A binder for this site on bacterial ribosomal RNA large subunit methyltransferase H had to satisfy two kinds of chemistry at once. Leucines, a phenylalanine and a proline offered greasy surfaces to cover, but among them lay arginines and glutamates, which are costly to strip of water unless given polar partners.

Target sequence: MKLKLLAVGKIKREAFQNLADEYERRIRHFHPLEVVEIPDEKVNDRADIPKILEKEALRVEKQLKRDAYLIVLDEKGEQWSSVDLAWELGRLFQEPVSEIAFLIGGAFGIADSLKQQAKVRLSLSKLTLPHQLARVLTLEQLYRALTILKNVPYHHE

Starting binder, a helical minibinder of 91 residues: SEQIQKLIKAAEEMIKSGGEESLKKAFVLLALLFDEVEKNDDDDEDQEEAYDKLDQAMKKLQKKAGKDFHYSGALTEENVEEMKKLYKENQ

Predicted complex (target, then binder):
């Protein structure tokens, strides 16, 4: 089983890219991880946003396995602790699912069709996050959850 | 904008003081500022200058905080509300 992170758009800031790379490396020490950047669409007219989101959704769907457990990052989603995420990952690793996929939308969000396919809508915080930072924090949360699941002393509190 | 520049300097002062709570608040403030710059309708040249300064401030935070800093742990209701208040007071 693989962990997959699908992110619409690119990280453009070196500080965010450095953090993402570090957490990806730490995660891969514990579990296979694939990171897929989905091309975003240029928005010339705000009236085109729904069409643009559906085009991005088609690109996302091409990267998902049919049996993927889809988790969408959504501000209005459920807020989980690191322990909650670790528990859910532990459960899913025992299920007949070939991949667990986290989806991070671009600047204009995620198509409703993808939100409706999701098994979970997950919120990282009450703060509206830039999409590049959302990728970094998702990777950090995955790393923290894996350290909890594997009993590695990172989450001491 | 000039208000964003003032707030970046405030974040840098929090980073210089170096305490764990100051670093957490600096991260929350920088996150809010990144979000505000993204919302400004893609004014590319002014937006890029603000992004460069925010990126540099974020790099300073990373260096000061070290490998084990808990970025998501800084995003508490208390820190978010405090930094939102600071942002509003500087508009």
């Amino acid at each position: 089983m693989k962990l997959k992170l699908l992110a619409v758009g690119k990280i453009k800031r070196e500080a965010f890219q450095n953090l993402a790379d570090e957490y990806e490396r730490r995660i891969r020490h514990f579990h296979p991880l694939e990171v897929v950047e989905i091309p975003d669409e240029k928005v010339n007219d705000r009236a085109d946003i729904p069409k643009i989101l559906e085009k991005e959704a088609l690109r996302v769907e091409k990267q998902l396995k049919r049996d993927a457990y889809l988790i969408v990052l959504d501000e209005k989603g459920e807020q989980w602790s690191s322990v909650d995420l670790a528990w859910e990952l532990g459960r899913l690793f025992q299920e007949p699912v070939s991949e667990i996929a986290f989806l991070i939308g671009g600047a204009f969000g995620i198509a409703d069709s993808l939100k409706q396919q999701a098994k979970v809508r997950l919120s990282l915080s009450k703060l509206t996050l830039p999409h590049q930072l959302a990728r970094v924090l998702t990777l950090e949360q995955l790393y923290r959850a894996l350290t909890i699941l594997k009993n590695v002393p990172y989450h001491h509190e | 904008s000039e208000q964003i520049q003032k707030l970046i300097k405030a974040a840098e002062e929090m980073i210089k003081s170096g305490g764990e709570e100051s670093l957490k608040k600096a991260f929350v403030l920088l996150a809010l500022l990144f979000d505000e710059v993204e919302k400004n309708d893609d004014d590319d040249e002014d937006q890029e200058e603000a992004y460069d300064k925010l990126d540099q401030a974020m790099k300073k935070l990373q260096k000061k905080a070290g490998k084990d800093f808990h970025y998501s742990g800084a995003l508490t209701e208390e820190n978010v509300e405090e930094m939102k208040k600071l942002y509003k007071e500087n508009q």

Every structure and outcome described here was computed, and none was measured in an assay. Each round applied one or more edits to the parent, meaning the best design up to that point.

## Round 1: K59M, F69N and S72A

The binder's Lys59, in helix 3, lay against the target's Glu14 and Ala15 and formed a salt bridge with Glu14. In the loop after that helix, Phe69 grazed the target's Tyr23, Glu140 and Tyr154, while Ser72 hydrogen-bonded to Glu140 through both backbone and side chain and rested on Gln141.

The triple variant lost a great deal of predicted affinity and was dropped. Met59 still met Glu14 but could not pair with its charge, Asn69 found no stable partner, and Ala72 only brushed Glu140. The binder's Asp55 also lost its hydrogen bond to the target's Ala15 backbone. Lost polar contacts were a plausible cause, though no single edit could be blamed.

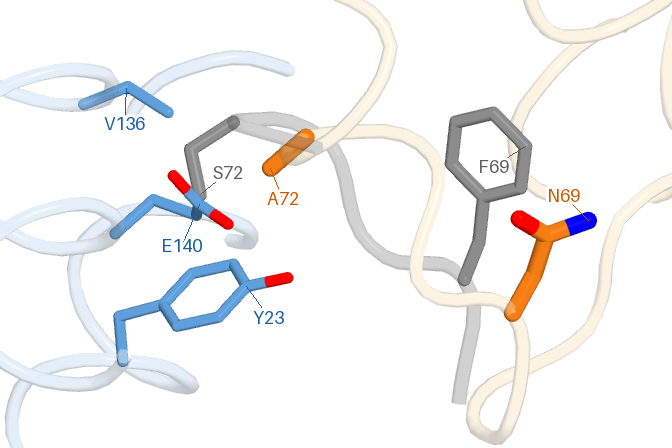
S72A and F69N near the target's Tyr23, Val136 and Glu140, with the old binder laid onto the new pose, old side chains in gray, new ones in orange and target residues in blue. Here and below, any dashes link polar atoms that lie close in one sampled model; only those that persist from model to model count as bonds in the text.

## Round 2: F34R, D52Y and D55Y

The binder's Phe34, in helix 2, packed against the target's Arg13 and Phe16. In helix 3, Asp52 skimmed Arg13, and Asp55 lay against Arg13 and hydrogen-bonded to the Ala15 backbone, close to the like charge of Glu14.

Set against the parent, this variant's predicted affinity came out far behind. It could not be placed on the target with confidence, so its contacts were unknown. Adding a positive charge and removing negative ones beside the target's Arg13 may have been unfavorable, as may the bulk of the tyrosines.

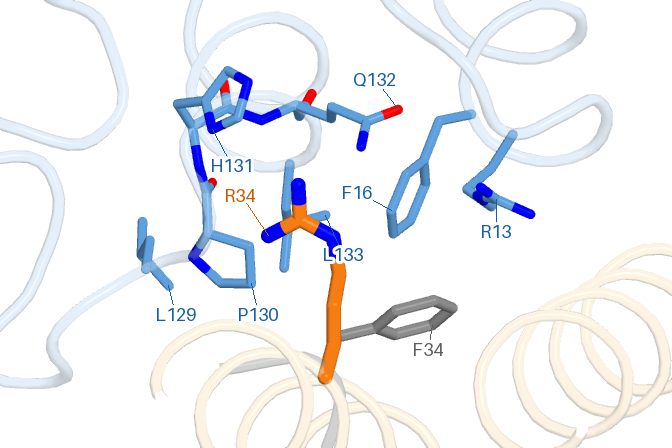
F34R, laid onto the parent's pose, near the target's Arg13, Phe16 and Leu129 to Leu133.

## Round 3: Y71N

The binder's loop residue Tyr71 packed on the target's Leu19 and Glu140, and its backbone hydrogen-bonded to Glu140.

Put simply, Y71N was predicted to leave the binder sticking about as tightly as before, so the parent stayed. Asn71 gave up Leu19 but kept the backbone bond and added a side-chain bond to Glu140. The polar gain may have offset the lost packing.

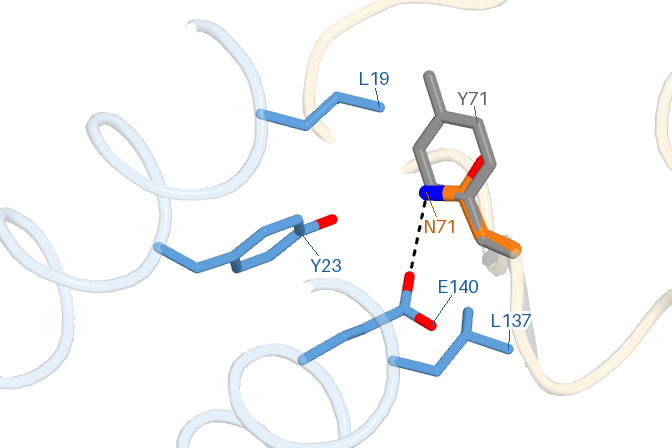
Y71N among the target's Leu19, Tyr23, Leu137 and Glu140.

## Round 4: E48L, S72M and E77P

The binder's Glu48 (helix 3) and Glu77 (helix 4) made only glancing contact with the target's Arg13 and Lys126, respectively. Ser72 was bonded to Glu140 and lay against Gln141.

In the model, these edits left complex formation essentially unaffected, and they were not kept. Leu48 and Pro77 had no lasting contacts. Met72 retained the backbone bond to Glu140 and reached the target's Leu124, Leu137 and Gln141, suggesting that packing could stand in for the serine hydroxyl.

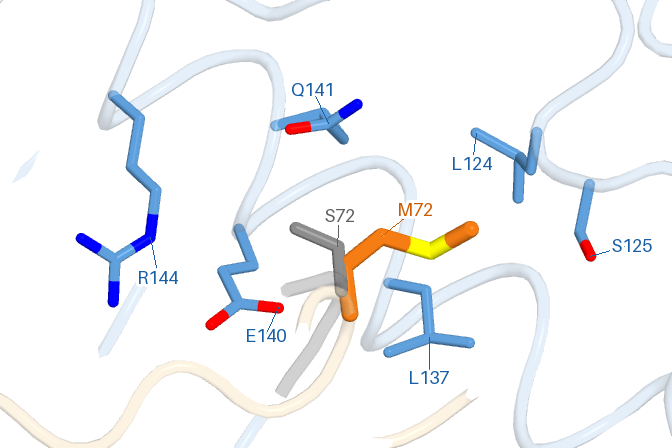
S72M with the target's Leu124, Leu137, Glu140 and Gln141.

## Round 5: H70F

The binder's His70, in the same loop, hydrogen-bonded to the target's Arg144 and packed against Arg144 and Tyr154.

In the presence of H70F, predicted binding appeared unaffected, and the parent remained. Phe70 lay on Glu140 and Arg144 without the hydrogen bond. An aromatic face can sit comfortably against arginine, which perhaps compensated.

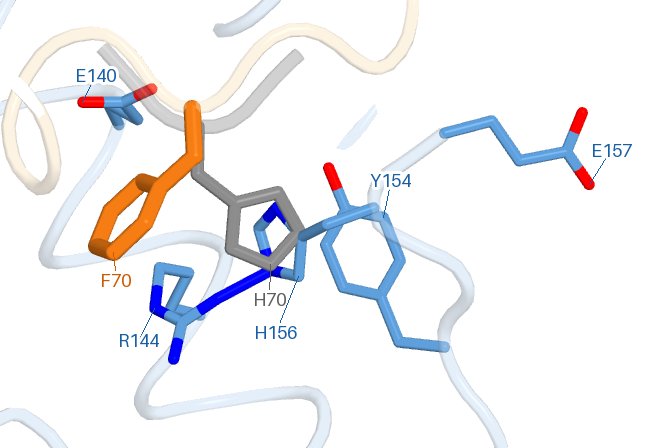
H70F beside the target's Glu140, Arg144 and Tyr154.

## Round 6: M58F

The binder's Met58, in helix 3, rested on the target's Ala15.

Bearing M58F, the binder was predicted to bind with about the same strength, so the edit was set aside. The ring touched Phe16 and Leu19 as well as Ala15. There was apparently room for it, but the contacts did not explain why wider coverage brought no gain.

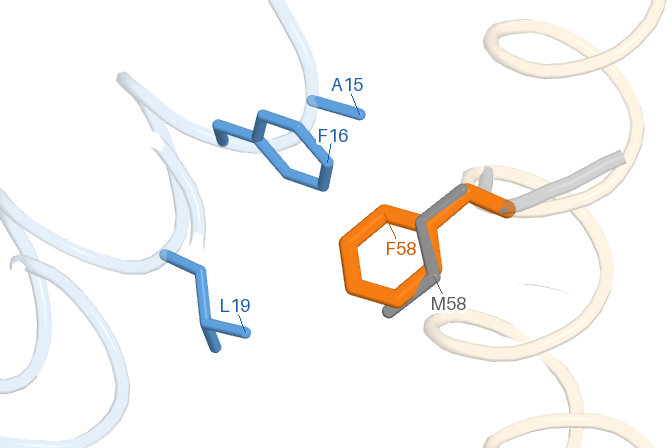
M58F against the target's Ala15, Phe16 and Leu19.

## Round 7: V80A

The binder's Val80, in helix 4, packed against Leu127 in a target loop.

The V80A variant kept its predicted affinity and did not displace the parent. Ala80 still reached Leu127, and the binder's Leu75 now did too, possibly making up for the smaller side chain.

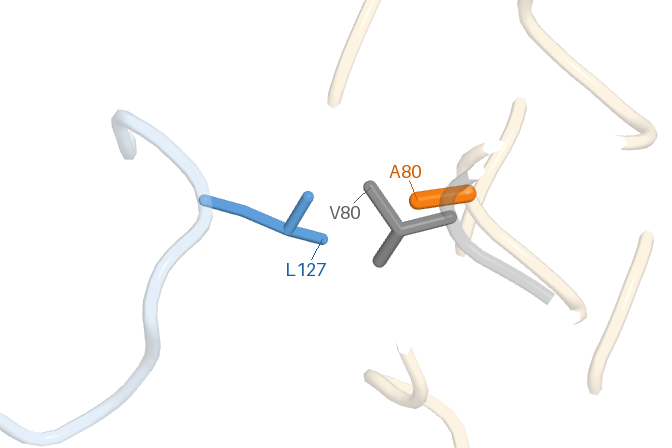
V80A next to the target's Leu127.

## Round 8: D35Q

The binder's Asp35, in helix 2, lay against the target's Pro130.

The predicted affinity of the D35Q variant came out ahead, and it became the parent. Gln35 kept the Pro130 contact and extended to Thr128. A neutral amide probably cost less to hold against this uncharged stretch of loop than a carboxylate, which strongly prefers water.

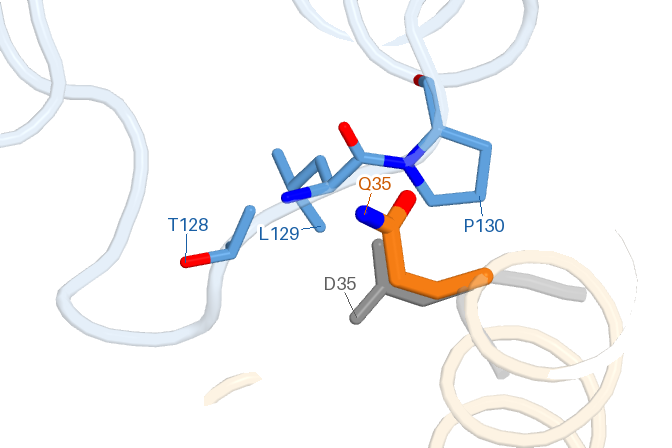
D35Q beside the target's Thr128, Leu129 and Pro130.

## Round 9: H70E

In the new parent, the binder's His70 still lay against the target's Arg144 and hydrogen-bonded to it.

H70E was predicted to make the binder stick about as before, so histidine stayed. Glu70 formed a salt bridge with Arg144, but the cost of shedding water, or the nearby target Glu140, may have cancelled the benefit. Aromatic and acidic replacements had now both been tolerated here.

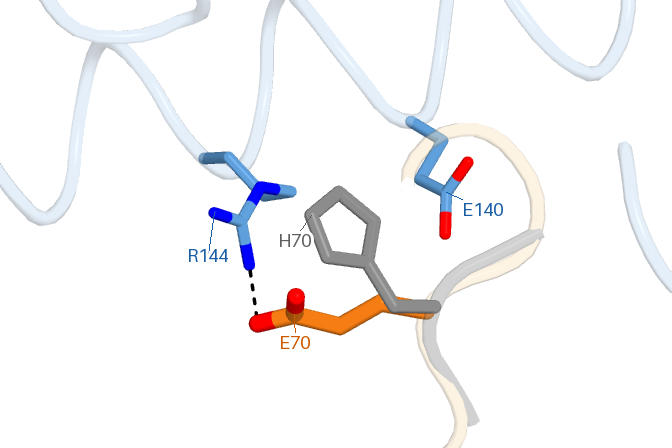
H70E with the target's Glu140 and Arg144.

## Round 10: K39E, K67P and K84Q

The binder's Lys39, in helix 2, had no regular target partner. Lys67, in the loop, hydrogen-bonded through its backbone to the target's Arg26, and Lys84, in helix 4, just reached Leu127.

By the computation, these edits likely left complex formation unaffected, and none was carried forward. Glu39 and Gln84 were as peripheral as their predecessors, and the binder's Tyr71 picked up the target's Tyr23. Pro67 preserved the bond to Arg26, as was reasonable for a contact that needed only a backbone carbonyl.

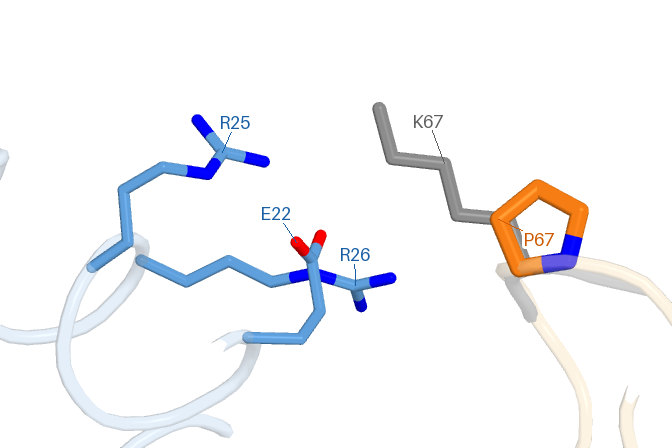
K67P near the target's Glu22, Arg25 and Arg26.

## Round 11: D52L, D55Q and D68G

In this parent, the binder's Asp52 formed a salt bridge with the target's Arg13. Asp55 lay against Arg13 and hydrogen-bonded to the backbone of Glu14 and Ala15, while the loop residue Asp68 grazed Arg144.

With these edits, predicted binding appeared greatly diminished, and the parent stood. Leu52 and Gly68 had no steady partners, and Gln55 retained only its packing on Arg13. The binder's Lys59 and Gln62 also slipped off Ala15. Backbone NH groups at the start of a helix welcome a short carboxylate, so losing Asp55 may have loosened this region, although the round did not isolate it.

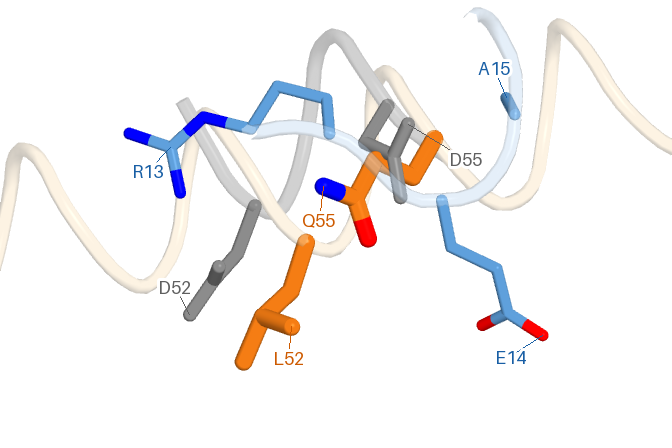
D55Q and D52L near the target's Arg13, Glu14 and Ala15.

## Round 12: D55N, F69H and Y71F

The binder's Asp55 held the target's Glu14 and Ala15 backbone and lay against Arg13. Phe69 brushed Tyr23, Glu140 and Arg144, and Tyr71 covered Leu19 and Glu140.

Bearing these edits, the binder was predicted to bind far less strongly, and they were discarded. Asn55 kept the backbone bonds but left Arg13, His69 made only light contacts, and Phe71 kept Leu19 and the backbone bond to Glu140 but no longer packed on Glu140. Elsewhere, the binder's Phe34 and Glu38 lost the target's Pro130 and His131, respectively. The charge at position 55 may have mattered beyond its hydrogen bonds, but the loop edits could equally have been responsible.

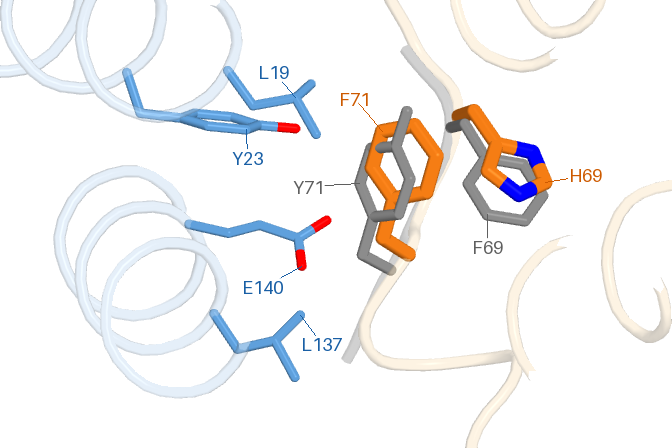
Y71F and F69H near the target's Leu19, Tyr23, Leu137 and Glu140.

## Round 13: L32M, Q35N and S72T

In the binder's helix 2, Leu32 packed on the target's Leu127, and Gln35 on Thr128 and Pro130. Ser72 was bonded to Glu140 and touched Gln141.

This variant roughly kept its predicted affinity, leaving the parent in place. Met32 and Asn35 preserved their predecessors' contacts, which suggested that neutrality mattered more than length at position 35. Thr72 packed on Leu137, Glu140 and Gln141 and, like methionine earlier, kept the backbone bond without a side-chain one.

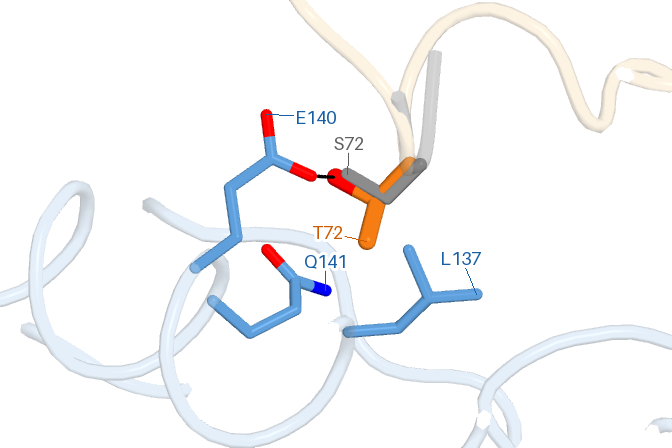
S72T among the target's Leu137, Glu140 and Gln141.

## Round 14: F69A

The binder's Phe69 made only slight contact with the target's Tyr23, Glu140 and Arg144.

The predicted affinity of the F69A variant came out behind the parent's, so phenylalanine stayed. Yet Ala69 gained a backbone hydrogen bond to the target's Tyr154, and the binder's Ser72 gained a bond to Gln141. The contacts therefore did not explain the loss. The ring may have supported the binder's own loop, which would also fit the setbacks in rounds that included F69N and F69H.

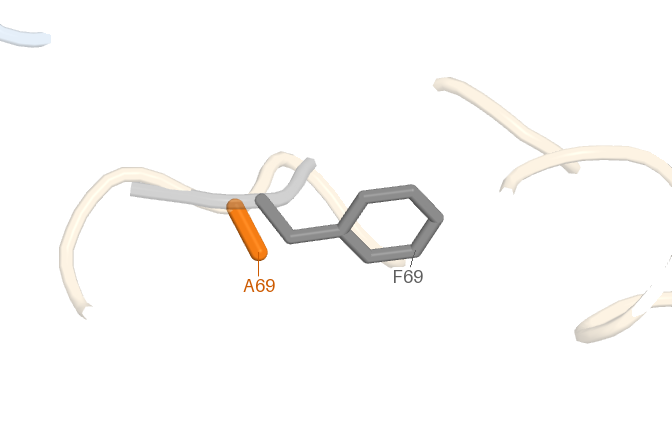
F69A, with no target residue close enough to be drawn.

## Round 15: Q35R, L75Q and K84W

The binder's Gln35 lay on the target's Thr128 and Pro130, its loop residue Leu75 rested on Ser125, and Lys84 skimmed Leu127.

The model indicated that these edits strongly disfavored complex formation, and they were dropped. Arg35 added contact with Leu127, Gln75 hydrogen-bonded to Ser125, and Trp84 found no stable partner. Restoring a charge at position 35 or making Leu75 polar could have been costly, but their effects could not be separated.

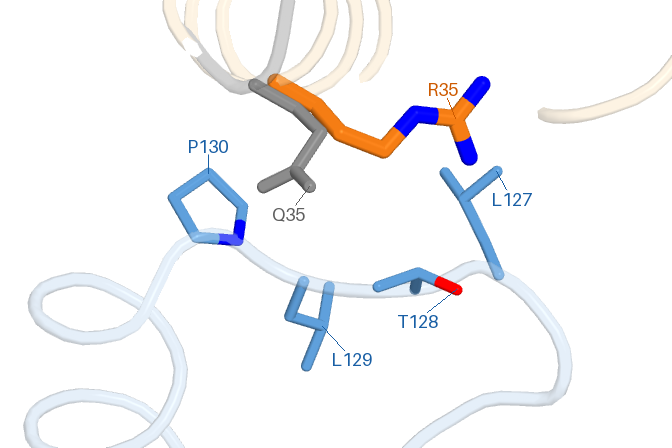
Q35R along the target's Leu127, Thr128, Leu129 and Pro130.

## Round 16: L32I, Y51L and D52E

The binder's Leu32 packed on the target's Leu127. In helix 3, Tyr51 lay against Arg13, and Asp52 formed a salt bridge with it.

Together, these edits were predicted to make the binder stick more tightly, and all were kept. Ile32 and Leu51 retained the same partners, whereas Glu52 only grazed Arg13. The binder's Phe34 gained packing on Arg13, and Glu38 lost its bond to His131. The smaller Leu51 perhaps let Arg13 settle against Phe34, but no edit could take sole credit. The salt bridge from position 52 was apparently dispensable.

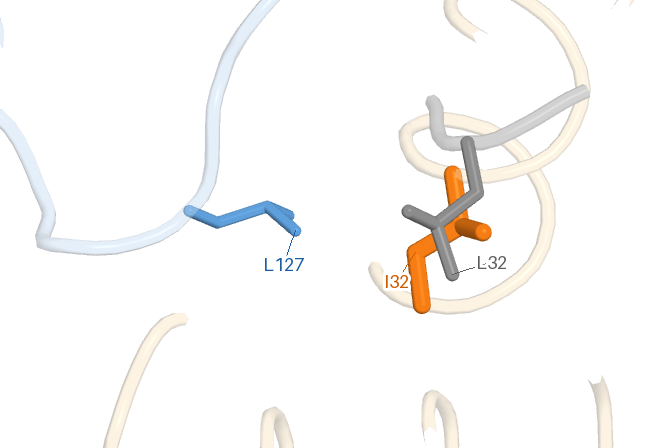
L32I against the target's Leu127.

## What the target wanted

The best design overall came from round 16 and carried L32I, D35Q, Y51L and D52E. Its predicted binding was far better than that of the start, and its interface was modelled with confidence.

Final sequence: SEQIQKLIKAAEEMIKSGGEESLKKAFVLLAILFQEVEKNDDDDEDQEEALEKLDQAMKKLQKKAGKDFHYSGALTEENVEEMKKLYKENQ

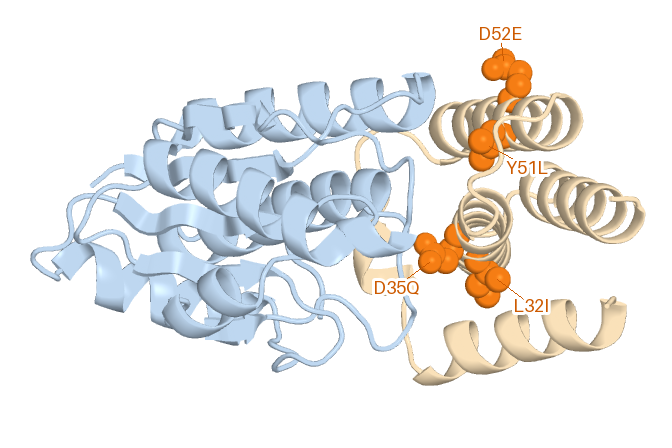
The whole final complex, with the target in pale blue, the binder in pale orange and side chains that differ from the start as orange spheres.

The predictions favored surrounding the target's Arg13 with nonpolar and acidic groups. In the final binder, Phe34 and Leu51 packed against it, Glu48 supplied a salt bridge, and Asp55 lay alongside while bonding to the Glu14 and Ala15 backbone. Lys59 paired with the target's Glu14, and Met58 and Gln62 covered Ala15. Every variant that replaced Asp55 fared far worse, though always with other edits present.

Along the target's loop from Ser125 to Pro130, the predictions favored uncharged side chains: hydrophobic ones at binder positions 32, 75 and 80, and an amide at 35, the only place where a single edit improved predicted binding. Nearby, the binder's Phe27, never varied, covered the target's Leu133 and Leu137.

The binder's loop held the target's Arg26 through the backbone of residue 67, and Glu140 through the backbones of 71 and 72. These positions and position 70 accepted varied side chains, whereas 69 did best as phenylalanine. The predictions argued against shrinking that ring and, less conclusively, against charging position 35 or stripping acidic residues from around Arg13. An extra contact or salt bridge did not by itself promise tighter predicted binding.